# Reshaping a nanobody against an archaeal ferredoxin

Target, a ferredoxin from Archaea: MASISLGGKKVEVKDGSSIISACEELGIPFSCKDGVCGTCLIKVIKGEDNLSEPNDKEEAFGLSGKKERLACQCKIKKGEVEIESGY

Starting nanobody: QVQLVESGGGVVQPGRSLRLSCAASGSLSSVLFMGWYRQAPGKQRELVASIRMAGDKINYADSVKGRFTISRDNSKNTMYLQMNSLKPEDTAVYYCYALYDTSYDPKKKELYDYWGQGTQVTVSS

Predicted complex (target, then binder):
């Protein structure tokens, strides 16, 4: 089991799974869930290598590197990831 | 609740220019992210240009870089898209989008997004 945390709150996620539901529980807002609107922007504090590789939708949104992601486009491979809202 | 109203669309020949406006009923000082999207028939809506307000970070789609310029006038609560050197491929309905921070308490984020109704831009001989 992997986990996502924000502000001391931790939610467990099955390895290889989307992080949408966990991030919603942690208070990250979602709208389109399709990588277009940018509402789910997050900053990755720790464990960025435990998330799936950035994809073309994130690049088109103007993100580079692994520290800013669109949560709706991420899967957690394993381990622990700490995030905060991108806004 | 906020309303976004686009204007400035129309039919123009290739190589010409248009300027789109998006008038917001809410203050732009509460905006975290704003931008222009477009949707051509049979295609998914795509980001054209955007501003992330923290750090004033501007992003453009590769297909419009060097031709389009996003800007805003906070005193008029209005965002603009200057579209130069228009091509037939730019034909689409253009939508303005804004993500507002309506939070009373900074520890309790209340974010709402709003879409305009869209304005048609047609680039045709």
């Amino acid at each position: 089991m992997a986990s996502i945390s924000l502000g001391g709150k931790k939610v467990e996620v099955k390895d290889g799974s989307s992080i949408i539901s966990a991030c919603e529980e942690l208070g990250i807002p979602f709208s389109c869930k399709d990588g277009v609107c940018g509402t789910c922007l997050i900053k990755v504090i720790k464990g960025e290598d435990n998330l799936s590789e950035p994809n073309d939708k994130e690049e088109a949104f103007g993100l580079s590197g692994k520290k800013e992601r669109l949560a709706c486009q991420c899967k957690i491979k394993k381990g622990e990831v700490e995030i905060e809202s991108g806004y | 609740q906020v309303q976004l109203v686009e204007s400035g669309g129309g039919v123009v020949q290739p190589g010409r220019s248009l300027r789109l406006s998006c008038a917001a009923s809410g203050s732009l000082s509460s905006v975290l992210f704003m931008g222009w999207y477009r949707q051509a028939p049979g295609k998914q809506r795509e980001l054209v240009a955007s501003i992330r307000m923290a750090g004033d970070k501007i992003n453009y789609a590769d297909s419009v870089k060097g031709r389009f310029t996003i800007s805003r006038d906070n005193s008029k609560n209005t965002m603009y898209l200057q579209m130069n050197s228009l091509k037939p491929e730019d034909t689409a309905v253009y939508y303005c989008y804004a993500l507002y921070d309506t939070s009373y308490d900074p520890k309790k984020k209340e974010l709402y997004d709003y879409w305009g109704q869209g304005t048609q831009v047609t680039v045709s001989s």

The target site includes a loop carrying Val36, Cys37 and Thr39, helical Ala60 and Phe61, Glu68 on a strand, and the terminal Tyr87. All three of the binder's complementarity-determining regions (CDRs) reach it, while its framework residues Tyr37 and Leu47 meet target Val36 and Phe61. Numbering is sequential along each chain, not by an antibody scheme.

All structures and effects on binding are computed rather than measured. Each variant is built on and compared with the reference, the best design up to that point.

## N59V + Y97V

What happens with valines in CDR2 and CDR3?

Result: Computed binding drops sharply, and no reliable pose emerges. Binder Asn59 had hydrogen-bonded to the backbone of target Ala60 and Phe61, and binder Tyr97 to target Thr39. Valine side chains cannot form such bonds, which may explain the drop.

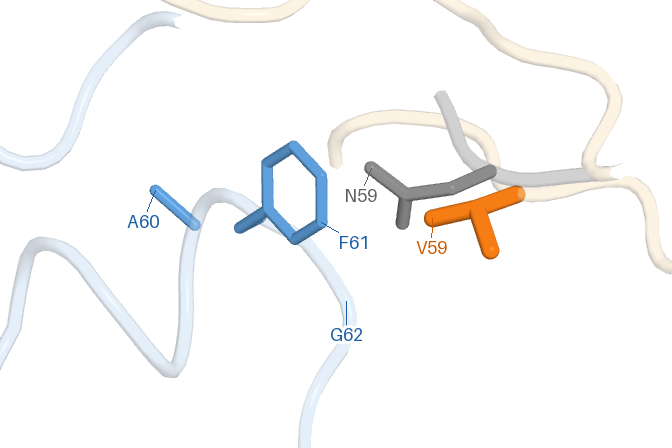
N59V beside target Ala60, Phe61 and Gly62, with the old side chain gray, the new one orange and target residues blue. These views use one predicted model apiece and draw its polar contacts as dashes; a bond that most other predictions lack is treated as absent in the text.

## F33L + L99V

How do smaller hydrophobic residues fare in CDR1 and CDR3?

Result: The pair is predicted to impair binding. Binder Leu33 still meets target Phe61, and binder Val99 target Thr39, but both lose target Tyr87, probably for lack of reach.

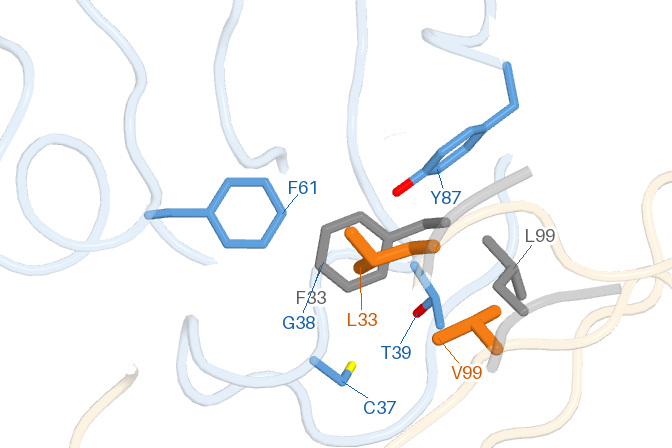
F33L + L99V near target Thr39, Phe61 and Tyr87.

## L99I + Y104S

What do isoleucine and serine do in CDR3?

Result: Computed binding goes up, and this variant becomes the reference. Binder Ile99 keeps leucine's contacts with target Thr39 and Tyr87, while position 104 has no lasting contact either way. Binder Lys109 and Leu111 now pack against target Tyr87, and binder Asp113 against target Thr39, though binder Tyr97 loses its bond to that threonine. Isoleucine's branch near the backbone may help seat the loop.

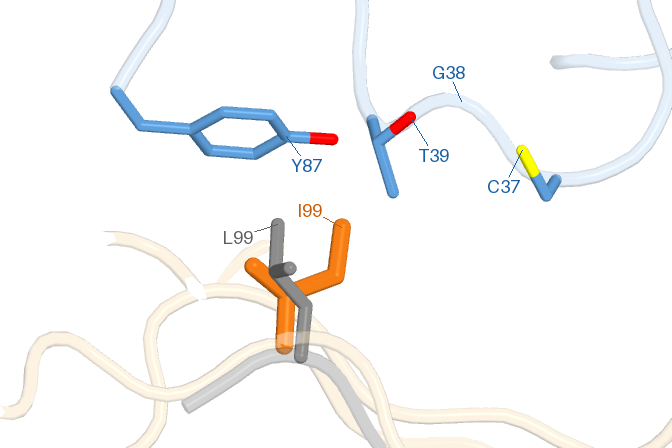
L99I near target Cys37, Thr39 and Tyr87.

## I99T

What follows from threonine at binder position 99?

Result: This variant scores far below the reference and cannot be placed with confidence. Threonine branches like isoleucine but is smaller and polar, so packing against target Thr39 and Tyr87 seems to need hydrophobic bulk.

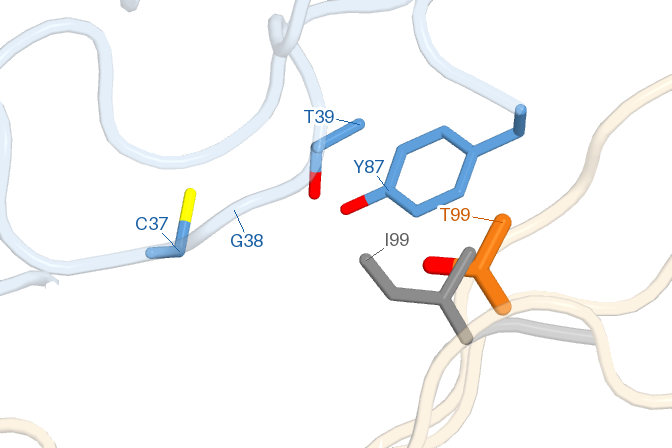
I99T near target Cys37, Thr39 and Tyr87.

## R52N + N59M

How does CDR2 respond to asparagine and methionine?

Result: Computed binding falls steeply, leaving no dependable pose. Binder Arg52 had touched target Leu41 and formed a salt bridge with target Glu68. Neutral asparagine cannot keep that bridge, and methionine lacks the amide of binder Asn59; either loss could matter.

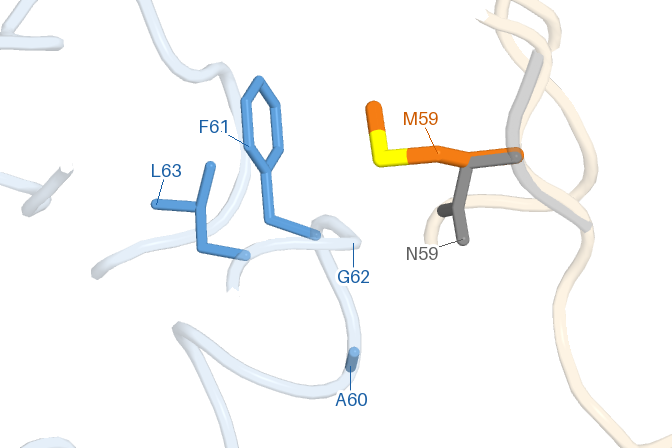
N59M, overlaid on the reference pose, near target Ala60, Phe61 and Gly62.

## Y97T + L111F

What if CDR3 loses one ring and gains another?

Result: The pair is predicted to diminish binding greatly. Binder Tyr97 had rested on target Cys37 and bonded to its backbone, whereas threonine holds no lasting contact. Binder Phe111 retains target Pro29 and Tyr87, though binder Lys109 stops packing on the latter. Losing tyrosine is the likelier cause, but it is not isolated.

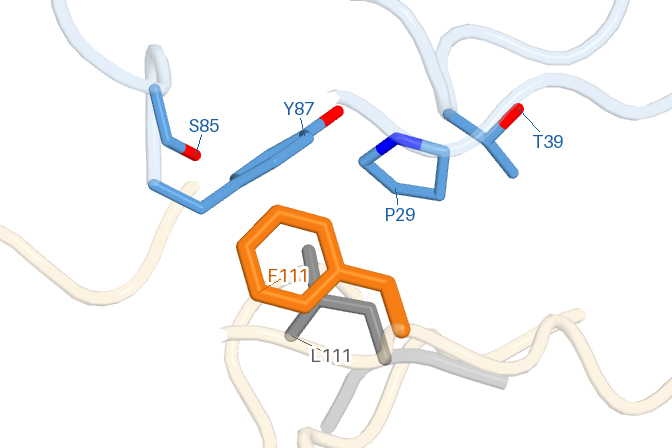
L111F near target Pro29, Thr39 and Tyr87.

## I58L

Does exchanging isomers in CDR2 matter?

Result: The replacement is predicted to improve binding and is carried forward. Neither side chain steadily touches the target, so the contacts do not explain the gain.

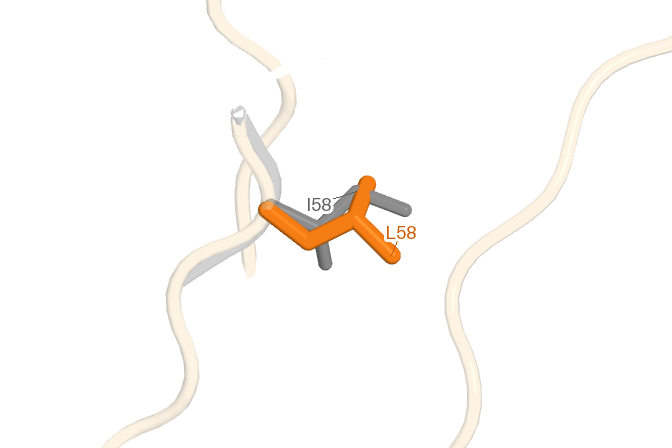
I58L, with no target residue near enough to draw.

## K109L + Y112E

What comes of making CDR3 more negative?

Result: This variant scores above the reference and takes its place. Binder Lys109 had packed against target Tyr87 and bonded to its backbone; leucine only grazes target Gly27, Ser85 and Tyr87. Binder position 112 has no steady contact before or after. Binder Leu111 gains target Thr39, while binder Tyr37 loses its bond to target Cys37. These mixed changes offer no clear explanation.

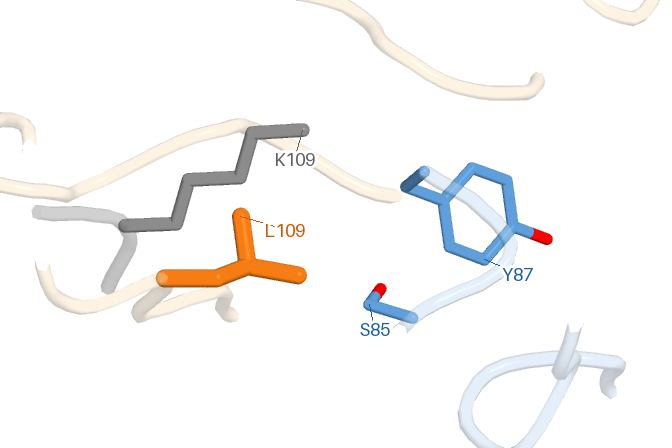
K109L near target Ser85 and Tyr87.

## F33L + I99V

How do Leu33 and Val99 fare in this reference?

Result: Computed binding goes far down. Both binder positions again lose target Tyr87 while keeping their other partners, supporting the idea that they need to reach its ring.

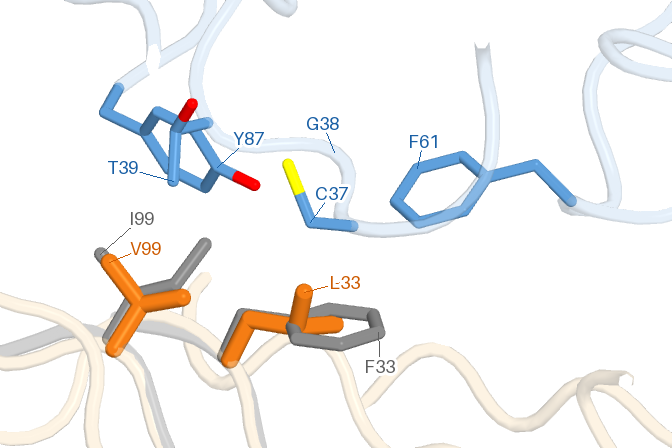
F33L + I99V near target Thr39, Phe61 and Tyr87.

## F33M + D113Q

What do flexible, neutral side chains do here?

Result: They are predicted to impair binding severely. Binder Met33 still reaches target Phe61 and Tyr87, and binder Gln113 keeps the bond to target Ser31 and adds one to Thr39. However, binder Ile99 and Leu111 both lose that threonine. New hydrogen bonds may not offset the lost packing or the missing aromatic ring.

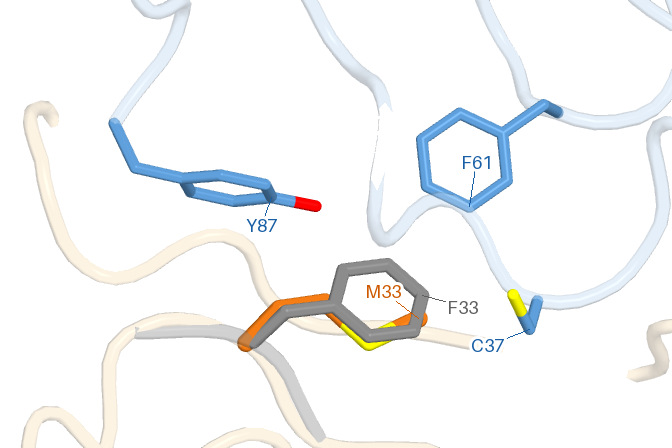
F33M near target Cys37, Phe61 and Tyr87.

## D56G + L109R

What if the binder becomes more positive?

Result: Computed binding goes down. Binder position 56 has no lasting contact in either form. Binder Arg109 brushes only target Tyr87, dropping leucine's other light contacts, and binder Leu111 loses target Thr39. These small shifts leave the cause uncertain.

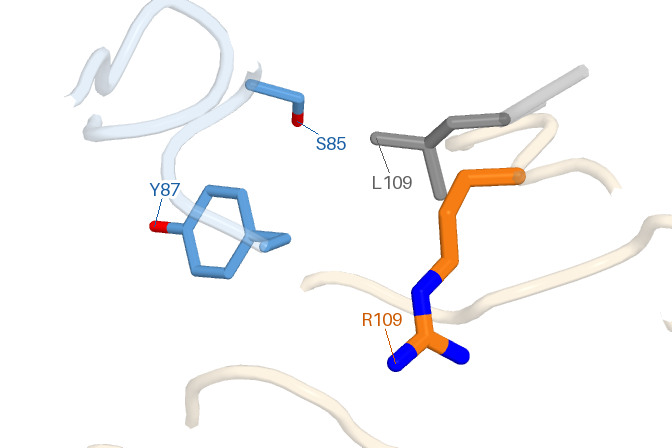
L109R near target Ser85 and Tyr87.

## R52K + Y97W

How do a different base and a larger ring compare?

Result: The variant scores far below the reference. Binder Lys52 keeps the bridge to target Glu68, and binder Trp97 retains target Cys37 and adds Phe61. Despite new packing elsewhere, binder Asn59 loses target Ala60 and Gly62, and binder Ile99 loses target Tyr87. The bulkier ring may shift the interface, though lysine's shorter reach could contribute.

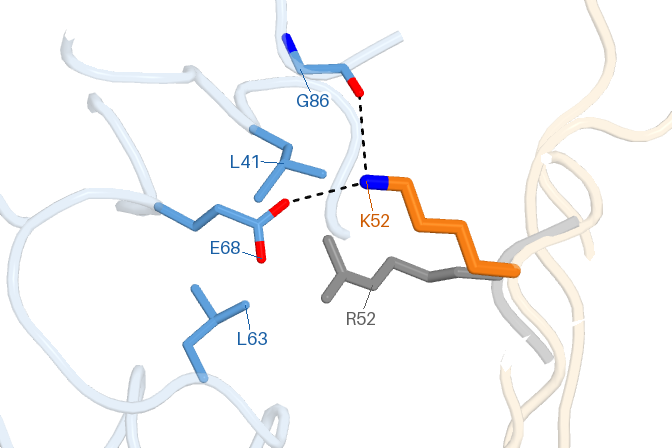
R52K near target Leu41, Leu63 and Glu68.

## L32F + N59G

What happens when CDR1 gains bulk and CDR2 sheds it?

Result: A large fall in computed binding follows. Binder Phe32 meets target Tyr87 as leucine did, but binder Gly59 loses the bond to target Ala60 and only skims Gly62. Binder Asp62 also nears target Glu59, so repulsion may add to the cost.

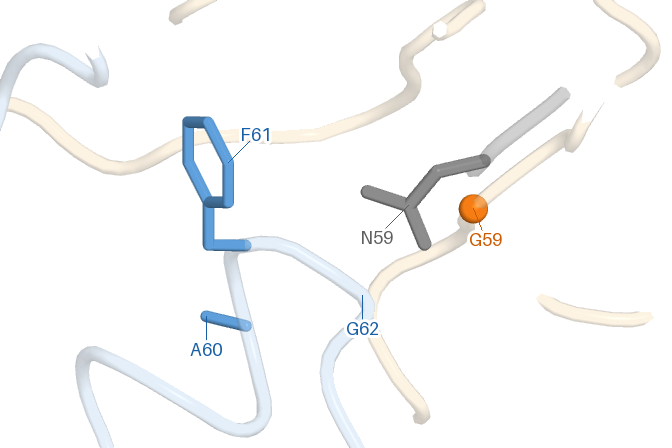
N59G near target Ala60, Phe61 and Gly62.

## I99P + L111S

How does CDR3 respond to proline and serine?

Result: Computed binding drops heavily, with no trustworthy pose. The original side chains together covered target Pro29, Thr39 and Tyr87. Both replacements reduce hydrophobic surface, and proline may also distort the backbone.

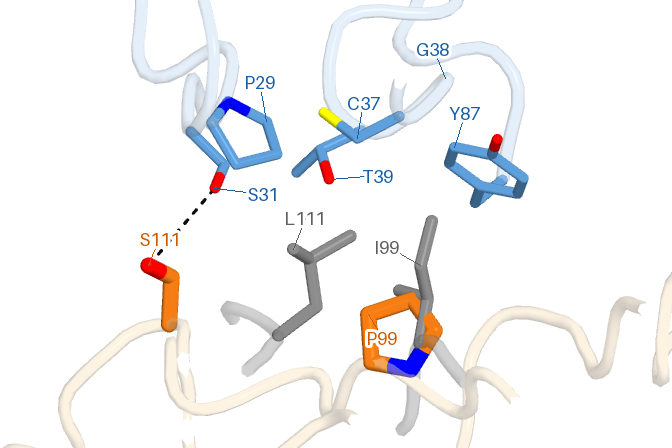
I99P + L111S near target Pro29, Thr39 and Tyr87.

## K108Y + L109K

What if tyrosine enters and lysine moves along one place?

Result: Computed binding is essentially unchanged, and the reference stays. Binder position 108 still has no steady partner, and binder Lys109 grazes the same residues as leucine. Binder Leu111 loses target Thr39, suggesting that this contact alone is not decisive.

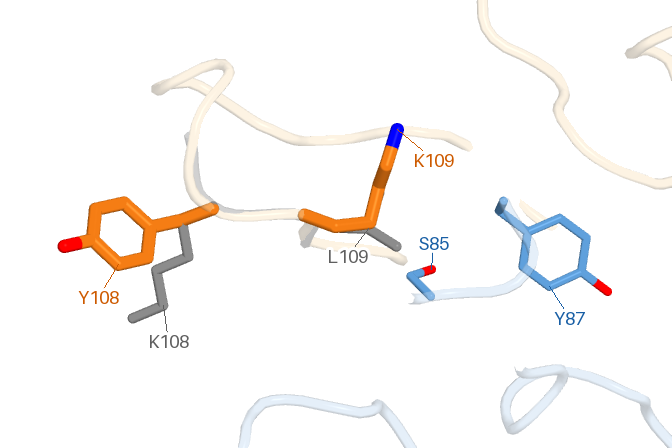
K108Y + L109K near target Ser85 and Tyr87.

## I99L + L109S

What does restoring binder Leu99 do alongside a serine?

Result: The combination is predicted to diminish binding sharply. Leucine still touches target Thr39 and Tyr87, while serine makes no lasting contact. Binder Tyr97 trades its bond to target Cys37 for one to Thr39, and binder Asn59 loses target Gly62. Branching at position 99 may influence how neighbors sit, though serine could share responsibility.

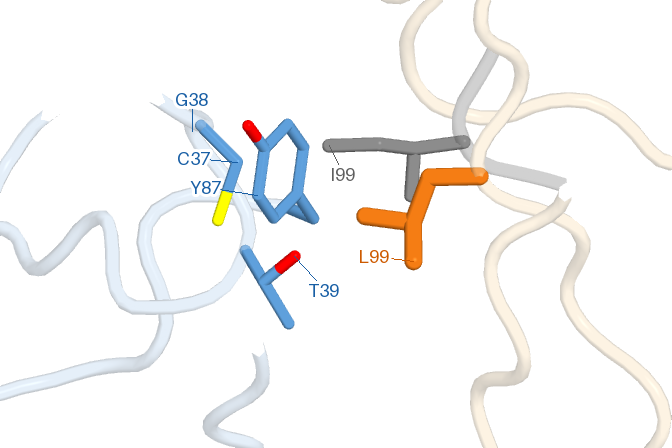
I99L near target Cys37, Thr39 and Tyr87.

## F33L + Y97F

What follows from removing a ring and a hydroxyl?

Result: This variant scores far below the reference. Binder Leu33 again misses target Tyr87, and binder Phe97 rests on target Cys37 without the backbone hydrogen bond. Binder Leu111 and Asp113 also lose target Thr39. Both replacements plausibly contribute.

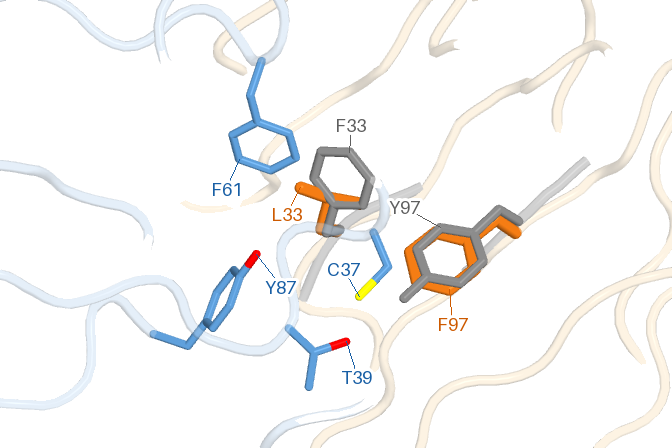
F33L + Y97F near target Cys37, Phe61 and Tyr87.

## What this target wants from a binder

The best design carries I58L + L99I + Y104S + K109L + Y112E, and its computed binding is far above that of the start.

Final sequence: QVQLVESGGGVVQPGRSLRLSCAASGSLSSVLFMGWYRQAPGKQRELVASIRMAGDKLNYADSVKGRFTISRDNSKNTMYLQMNSLKPEDTAVYYCYAIYDTSSDPKKLELEDYWGQGTQVTVSS

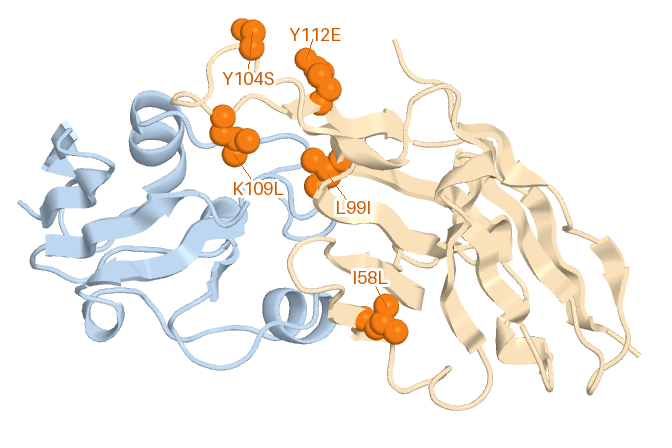
The final complex, with the target pale blue, the binder pale orange and side chains that differ from the start as orange spheres.

The predictions favor hydrophobic cover for target Phe61, Tyr87 and Thr39. On the binder, aromatic Phe33 spans both rings, flanked by Leu32 and Leu47. Binder Ile99 supplies branched, nonpolar bulk against target Thr39 and Tyr87, and binder Leu111 extends the cover to target Pro29.

Around this core, the favored polar pairs are binder Arg52 with target Glu68 and binder Asp113 with target Ser31. Binder Tyr37, Asn59 and Tyr97 hydrogen-bond to the target backbone at Val36, Ala60 and Cys37, respectively.

The predictions disfavor smaller or polar residues at binder position 99, and variants that give up the ring at 33, the amide at 59 or the tyrosine at 97, although most of this evidence comes from paired replacements. All the favored variants preserve the chemistry of the core, adjusting only its shape or the residues around it.